Biochemist: The target is a MoeA C-terminal domain-containing protein from Phytohabitans flavus, possibly just one domain of it.

Target sequence: MRISATVSGLLPGERCRLLVRTVTGERILAGGWVVSPAAPRDDAVTVQATALVAPEDIAAIQVENTEGVLLASVPA

Starting minibinder: NRRVIEILRKFRENVETLLEKAKDERRKRRLRRDYREIRRRFLRRIREVRSEREMREAIREFRRDAFRLLGRFALRNGLIPLRVTLED

Co-folded model of the target and the binder:
């Protein structure tokens, strides 16, 4: 499964994770990045990832920071 | 300390950005209050640091607490739009 996530409004310097939440409650790490400290505040970031999960098994795609704070979630 | 000044400047800008985007005045007042307390705690702690390790720990704790506060605020107020495309 190839995932393209576009997110905006992240804070400069924040460390973020892209997560796949499965219908069985699993949380699969799909990627991670650091928001550039110099980035303009309204910039959108596109993150591309591959996860070994069938599309029908995906419940949501989520962005968290590294402290486990949910920042955004979309049902799949 | 130049590092402390820069960190506080960056987080002040982060707070201002969220306050400009959000509309709920009660939530905005709470954000200001809670951030002020986190900032106060950080400043109190760095007066007592005696080593570079202690300084790094203080900064890490401040960043953790501040990003947690701001992240929860941003989520509650819908300030982080996310779009996803899935492809086989």

What does the site look like?

Structural biologist: Target R2 to S8 form a strand that pairs with the binder's strand, beside a hydrophobic patch including I61, V63 and V74. The binder's first and third helices reach target L11, R41 and E67 to L71. All structures and outcomes here, whether gains, losses or ties, are computational predictions, not measurements.

Biochemist: The first step is N14->T + F67->Y + E87->S. What happens?

Structural biologist: It ranks far lower. Originally, helix residues N14 and F67 touch target L11, and strand residue E87 forms a salt bridge with target R2. No reliable complex emerges, so the cause is unclear.

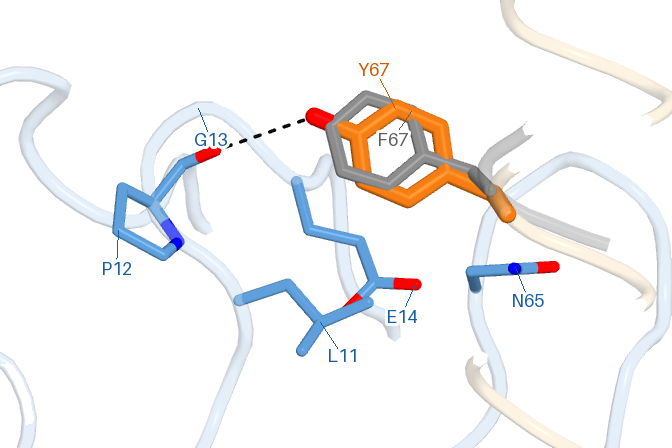
F67->Y near target L11 to E14, with the old side chain gray, the new one orange and target residues blue. Dashes in these pictures mark polar contacts in a single prediction; only those that persist from model to model count as bonds in the text.

Biochemist: And R64->Y + R72->A + E87->L?

Structural biologist: Predicted affinity decreases sharply. Third-helix R64 and R72 lie by target E67 and V69, and leucine cannot keep E87's salt bridge. The placement is too uncertain to blame one replacement.

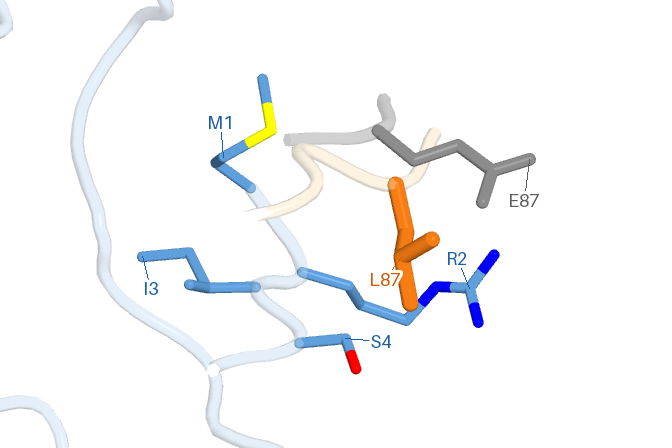
E87->L beside target M1 to S4.

Biochemist: What about F67->N + I80->T + D88->E?

Structural biologist: It ranks much lower. N67 leaves target L11 to hydrogen-bond with target E67. Loop residue T80 gives up isoleucine's packing on target L10 and L71, gaining a hydrogen bond to the L71 backbone, while terminal E88 reaches target P55. The polar bonds probably cannot repay the lost hydrophobic contact.

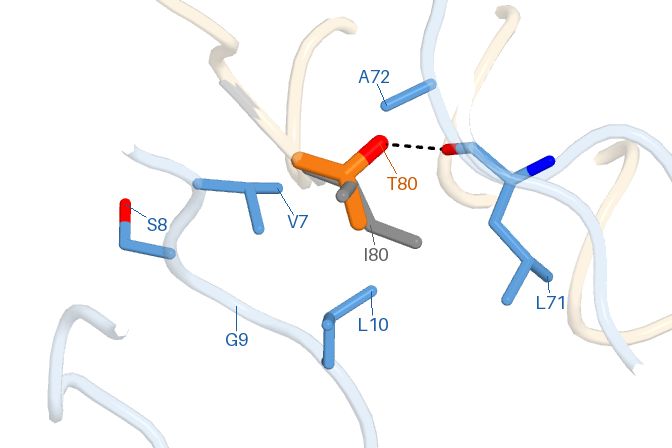
I80->T near target G9, L10 and L71.

Biochemist: Next, L75->K + L79->M + E87->Q?

Structural biologist: The modelled interaction gets weaker. Third-helix K75 still meets target L70 and L71, but brings charge to these leucines. Loop position 79 stays peripheral, and Q87 keeps the backbone pairing without the salt bridge. Their separate effects are unknown.

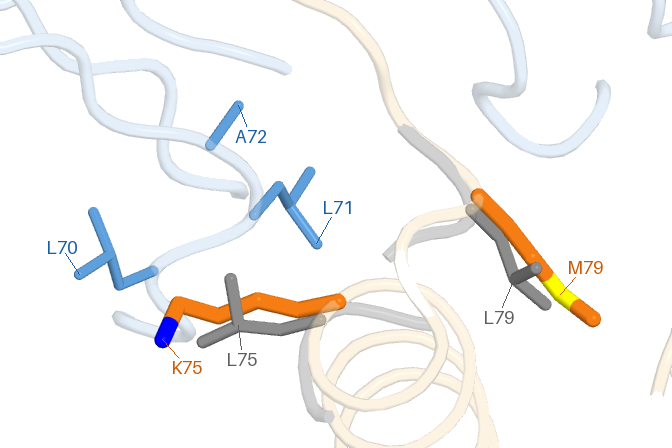
L75->K + L79->M, with target L70, L71 and A72.

Biochemist: K10->F alone?

Structural biologist: It ranks lower. This first-helix lysine only grazes target P37. Phenylalanine settles against target P12, but binder L18 loses target L11, perhaps a poor trade.

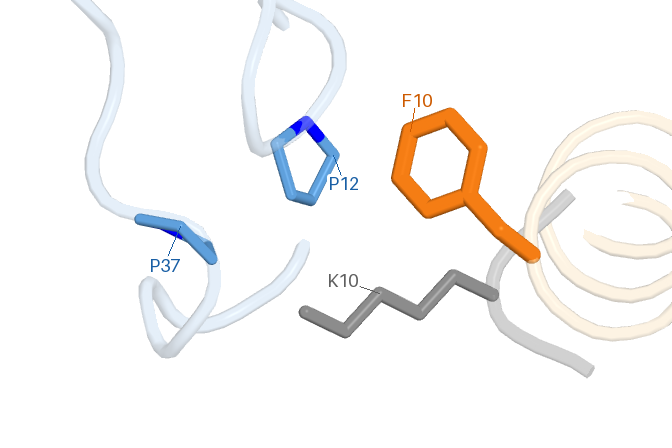
K10->F with target P12 and P37.

Biochemist: How does F67->L + R83->F + V84->A fare?

Structural biologist: It is much less likely to bind, by the model. Strand residue R83 pairs with target T6, and V84 covers target A5, I61 and V74. Smaller side chains at 67 and 84 may leave gaps, but no dependable structure shows this.

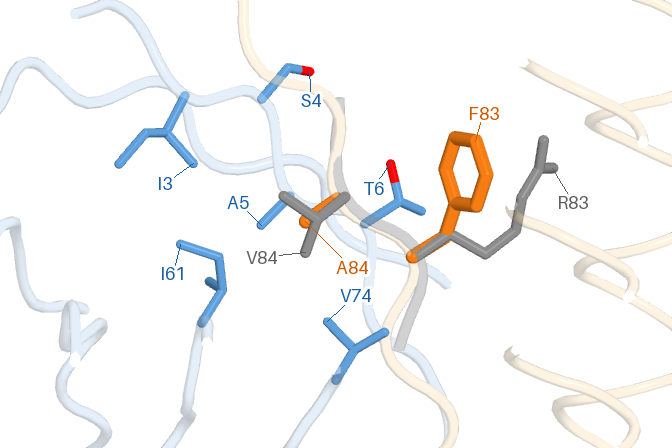
V84->A + R83->F near target A5, T6, I61 and V74.

Biochemist: And L82->S?

Structural biologist: Predicted affinity decreases steeply, and the binder finds no convincing position. From the strand, L82 fills a patch made by target V63 and A72 to V74. Small, polar serine presumably leaves it uncovered.

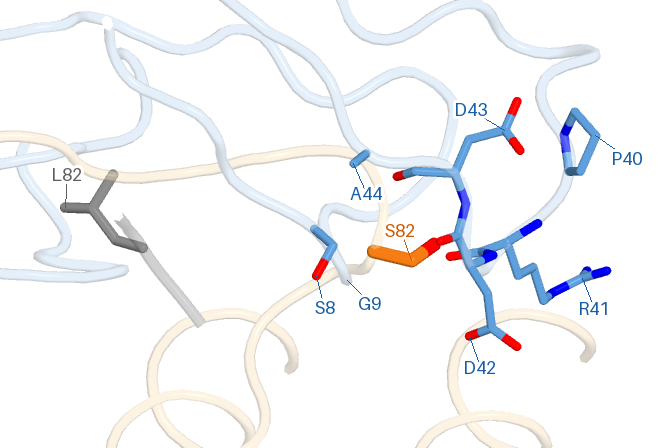
L82->S, with the variant overlaid on the earlier pose, near target S8, G9 and P40 to A44.

Biochemist: What of K10->Y + E13->Q + L86->Y?

Structural biologist: It ranks lower. In the first helix, Y10 only brushes the target and neutral Q13 loses the salt bridge to target R41. Strand residue Y86 adds target M1 and I58 to its I3 and I61 contacts. Binder L18 and F67 both lose target L11, which may outweigh that gain.

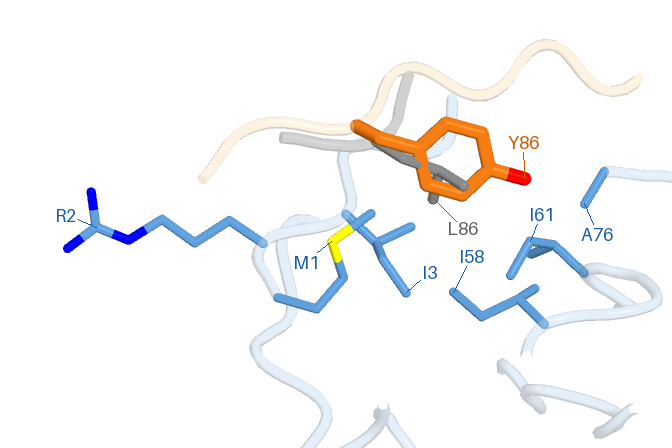
L86->Y among target M1, I3, I58 and I61.

Biochemist: Then R64->Y + R83->L + D88->Y?

Structural biologist: The modelled interaction gets far weaker. The arginines originally contact target E67 and T6, while D88 hardly meets target M1. With no trustworthy complex, the contacts offer no explanation.

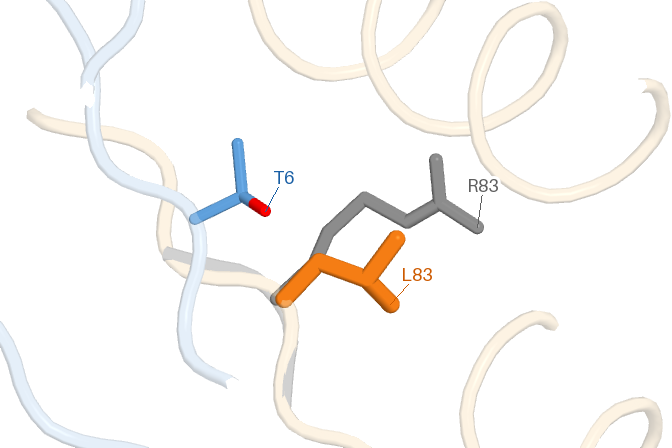
R83->L beside target T6.

Biochemist: T85->F by itself?

Structural biologist: It ranks far lower, with no settled placement. T85 pairs with target S4 through its backbone. Threonine suits strands, and a bulky ring might disturb the pairing, though that is conjecture.

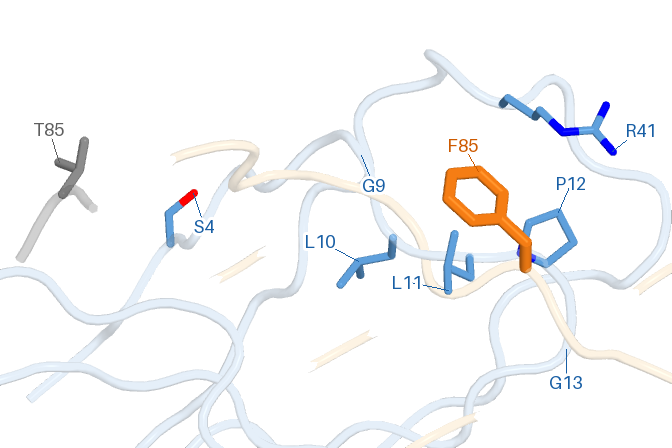
T85->F, with the variant superposed on the earlier pose, alongside target S4, G9 to G13 and R41.

Biochemist: What does N14->I + P81->S + D88->N do?

Structural biologist: Predicted affinity increases, and this replaces the start as the working design. Nonpolar I14 keeps target L11 and adds P12. Strand residue S81 retains proline's backbone bond to target S8, and N88 stays marginal. Binder L70 and I80 lose target L11 and L10, respectively. Isoleucine's packing may help, but its effect is not isolated.

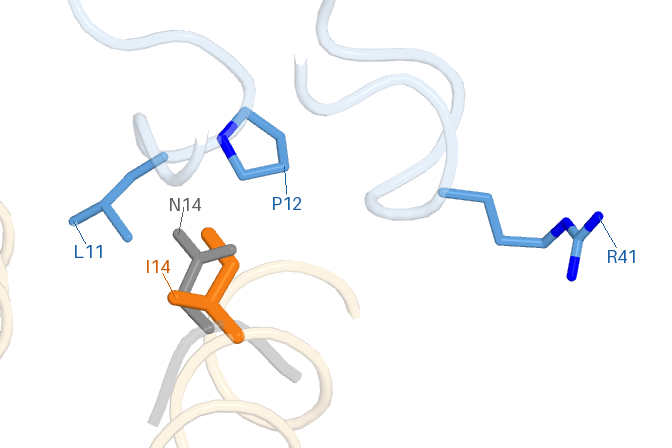
N14->I near target L11, P12 and R41.

Biochemist: On that design, F67->N?

Structural biologist: It ranks much lower. Asparagine abandons target L11, G13 and E14 for hydrogen bonds with the backbone of target E67 and G68, and binder I14 and L18 also lose L11. The ring seems to hold the helices against the target's L11 loop.

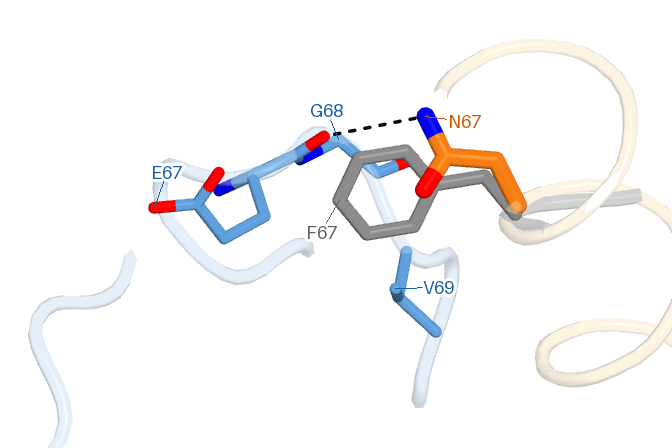
F67->N, with the old binder overlaid on the new pose, near target E67, G68 and V69.

Biochemist: And F67->Y?

Structural biologist: The modelled interaction gets stronger, giving a new working design. Tyrosine keeps the ring's contacts and adds a hydrogen bond to the target P12 backbone, plausibly through its hydroxyl. The first step's loss therefore probably reflects its other replacements or the different background.

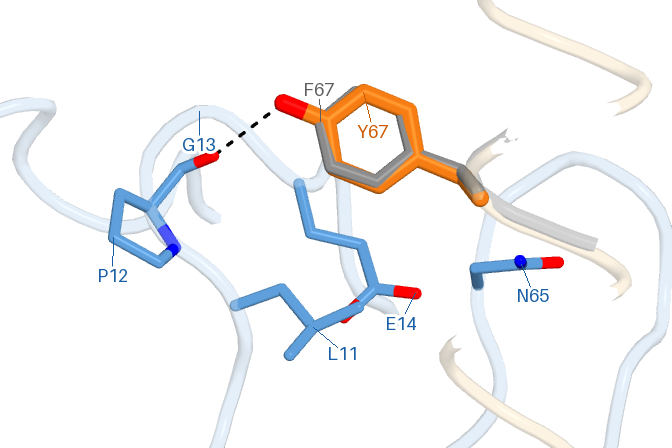
F67->Y with target L11 to E14 and N65.

Biochemist: Next, Y67->F + L79->H + V84->W?

Structural biologist: It is far less likely to bind, by the model. The bond to target P12 disappears, and H79 stays peripheral. W84 reaches beyond target I61 and V74 to A5 and A76, but binder L82 and L86 lose target S73 and I3. Tryptophan may crowd its neighbours, although undoing the tyrosine probably costs something too.

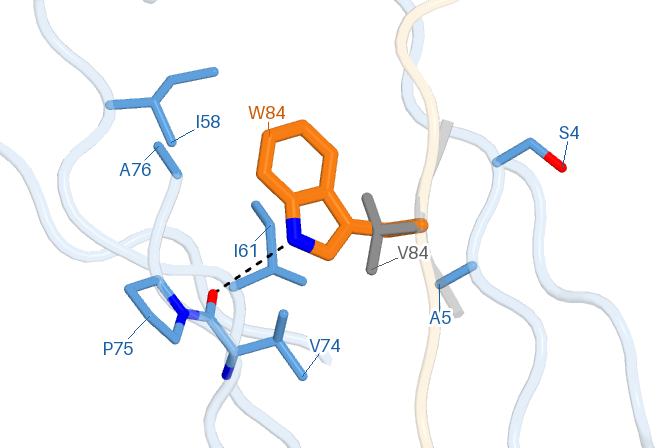
V84->W among target A5, I61, V74 and A76.

Biochemist: L75->F?

Structural biologist: It ranks about the same, so leucine stays. The ring keeps target L70 and L71 and adds A72. Either hydrophobic side chain apparently serves here.

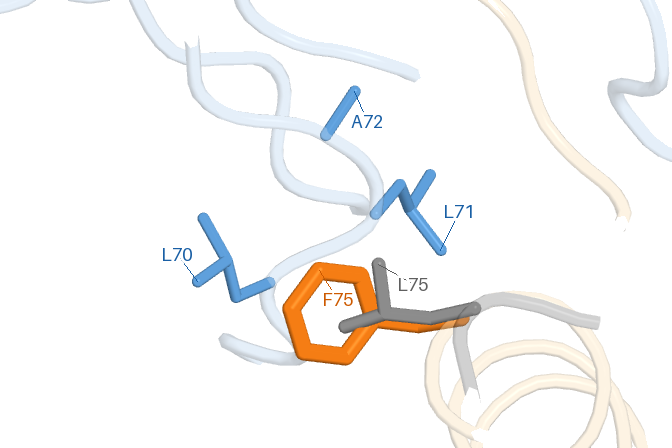
L75->F against target L70, L71 and A72.

Biochemist: What about I14->V + R72->Q + S81->K?

Structural biologist: Predicted affinity decreases greatly. Shorter V14 keeps target P12 but loses L11. Q72 still just skims target V69, and K81 retains the backbone bond to target S8. Such modest changes do not explain so large a drop.

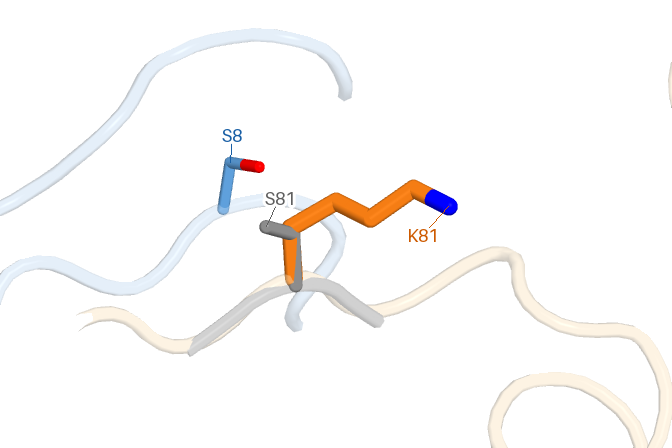
S81->K beside target S8.

Biochemist: And G71->I + L75->F + E87->R?

Structural biologist: It ranks far lower. Third-helix I71 presses on target L11 and L71, which glycine scarcely reaches, while F75 loses target L70 and binder Y67 loses target G13 and E14. R87 puts a positive charge beside target R2. Since L75->F alone is neutral, crowding or repulsion is the likelier cause.

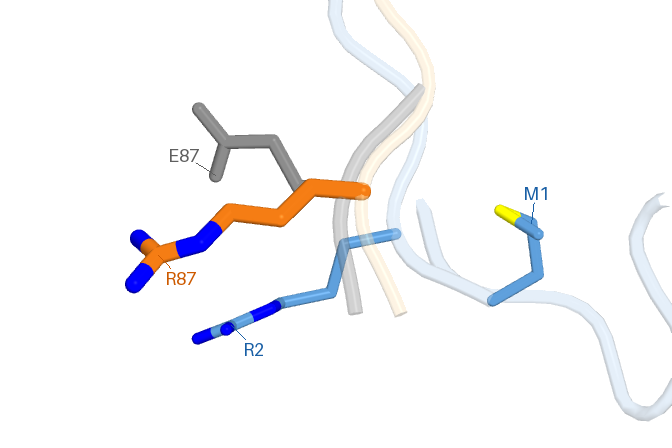
E87->R near target M1 and R2.

Biochemist: How about T17->D + L82->M + E87->S?

Structural biologist: It is more likely to bind, by the model, and all three are kept. First-helix T17 has no stable contact in the working design, whereas D17 forms a salt bridge with target R41. Flexible M82 keeps leucine's contacts and adds target V7. S87 preserves the backbone pairing, and binder I14 loses target L11. The salt bridge and fuller packing may both contribute.

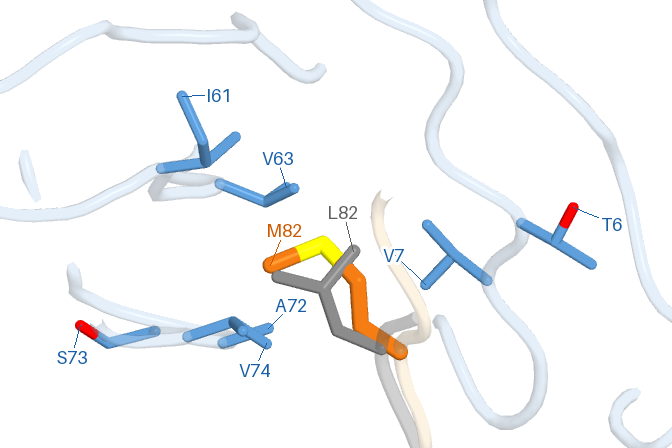
L82->M among target V7, V63 and A72 to V74.

Biochemist: Which design comes out best overall?

Structural biologist: That one. It ranks far above the start, has a confidently predicted interface, and carries N14->I + T17->D + F67->Y + P81->S + L82->M + E87->S + D88->N.

Final sequence: NRRVIEILRKFREIVEDLLEKAKDERRKRRLRRDYREIRRRFLRRIREVRSEREMREAIREFRRDAYRLLGRFALRNGLISMRVTLSN

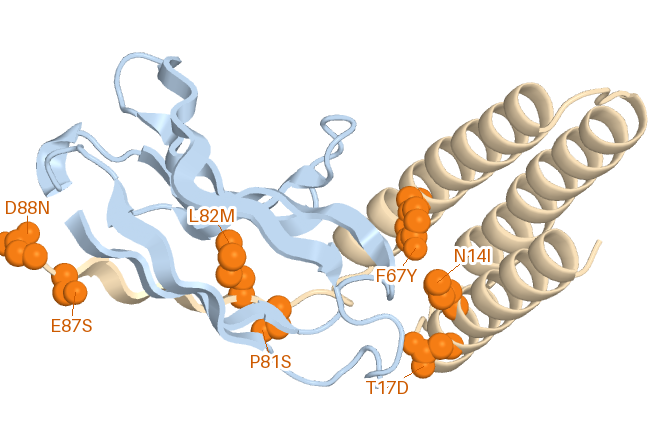
The final complex, with the target pale blue, the binder pale orange and side chains that differ from the start as orange spheres.

Biochemist: So what does this target want from a binder?

Structural biologist: The predictions favor a strand whose positions 81, 83, 85 and 87 pair with the target's backbone, with medium-sized hydrophobic side chains at 82, 84 and 86 covering the adjacent patch. They favor tyrosine at 67, combining ring packing with a backbone hydrogen bond, and hydrophobic residues at 75 and 80 against target L71. Isoleucine at 14 by target P12 and aspartate at 17 by target R41 also look suitable, though each arrives with other replacements. An acid at 87 appears dispensable.

They disfavor serine at 82, asparagine at 67, and phenylalanine at 10 or 85. Evidence against bulk at 71 or 84 and arginine at 87 is less direct, coming only from combined replacements.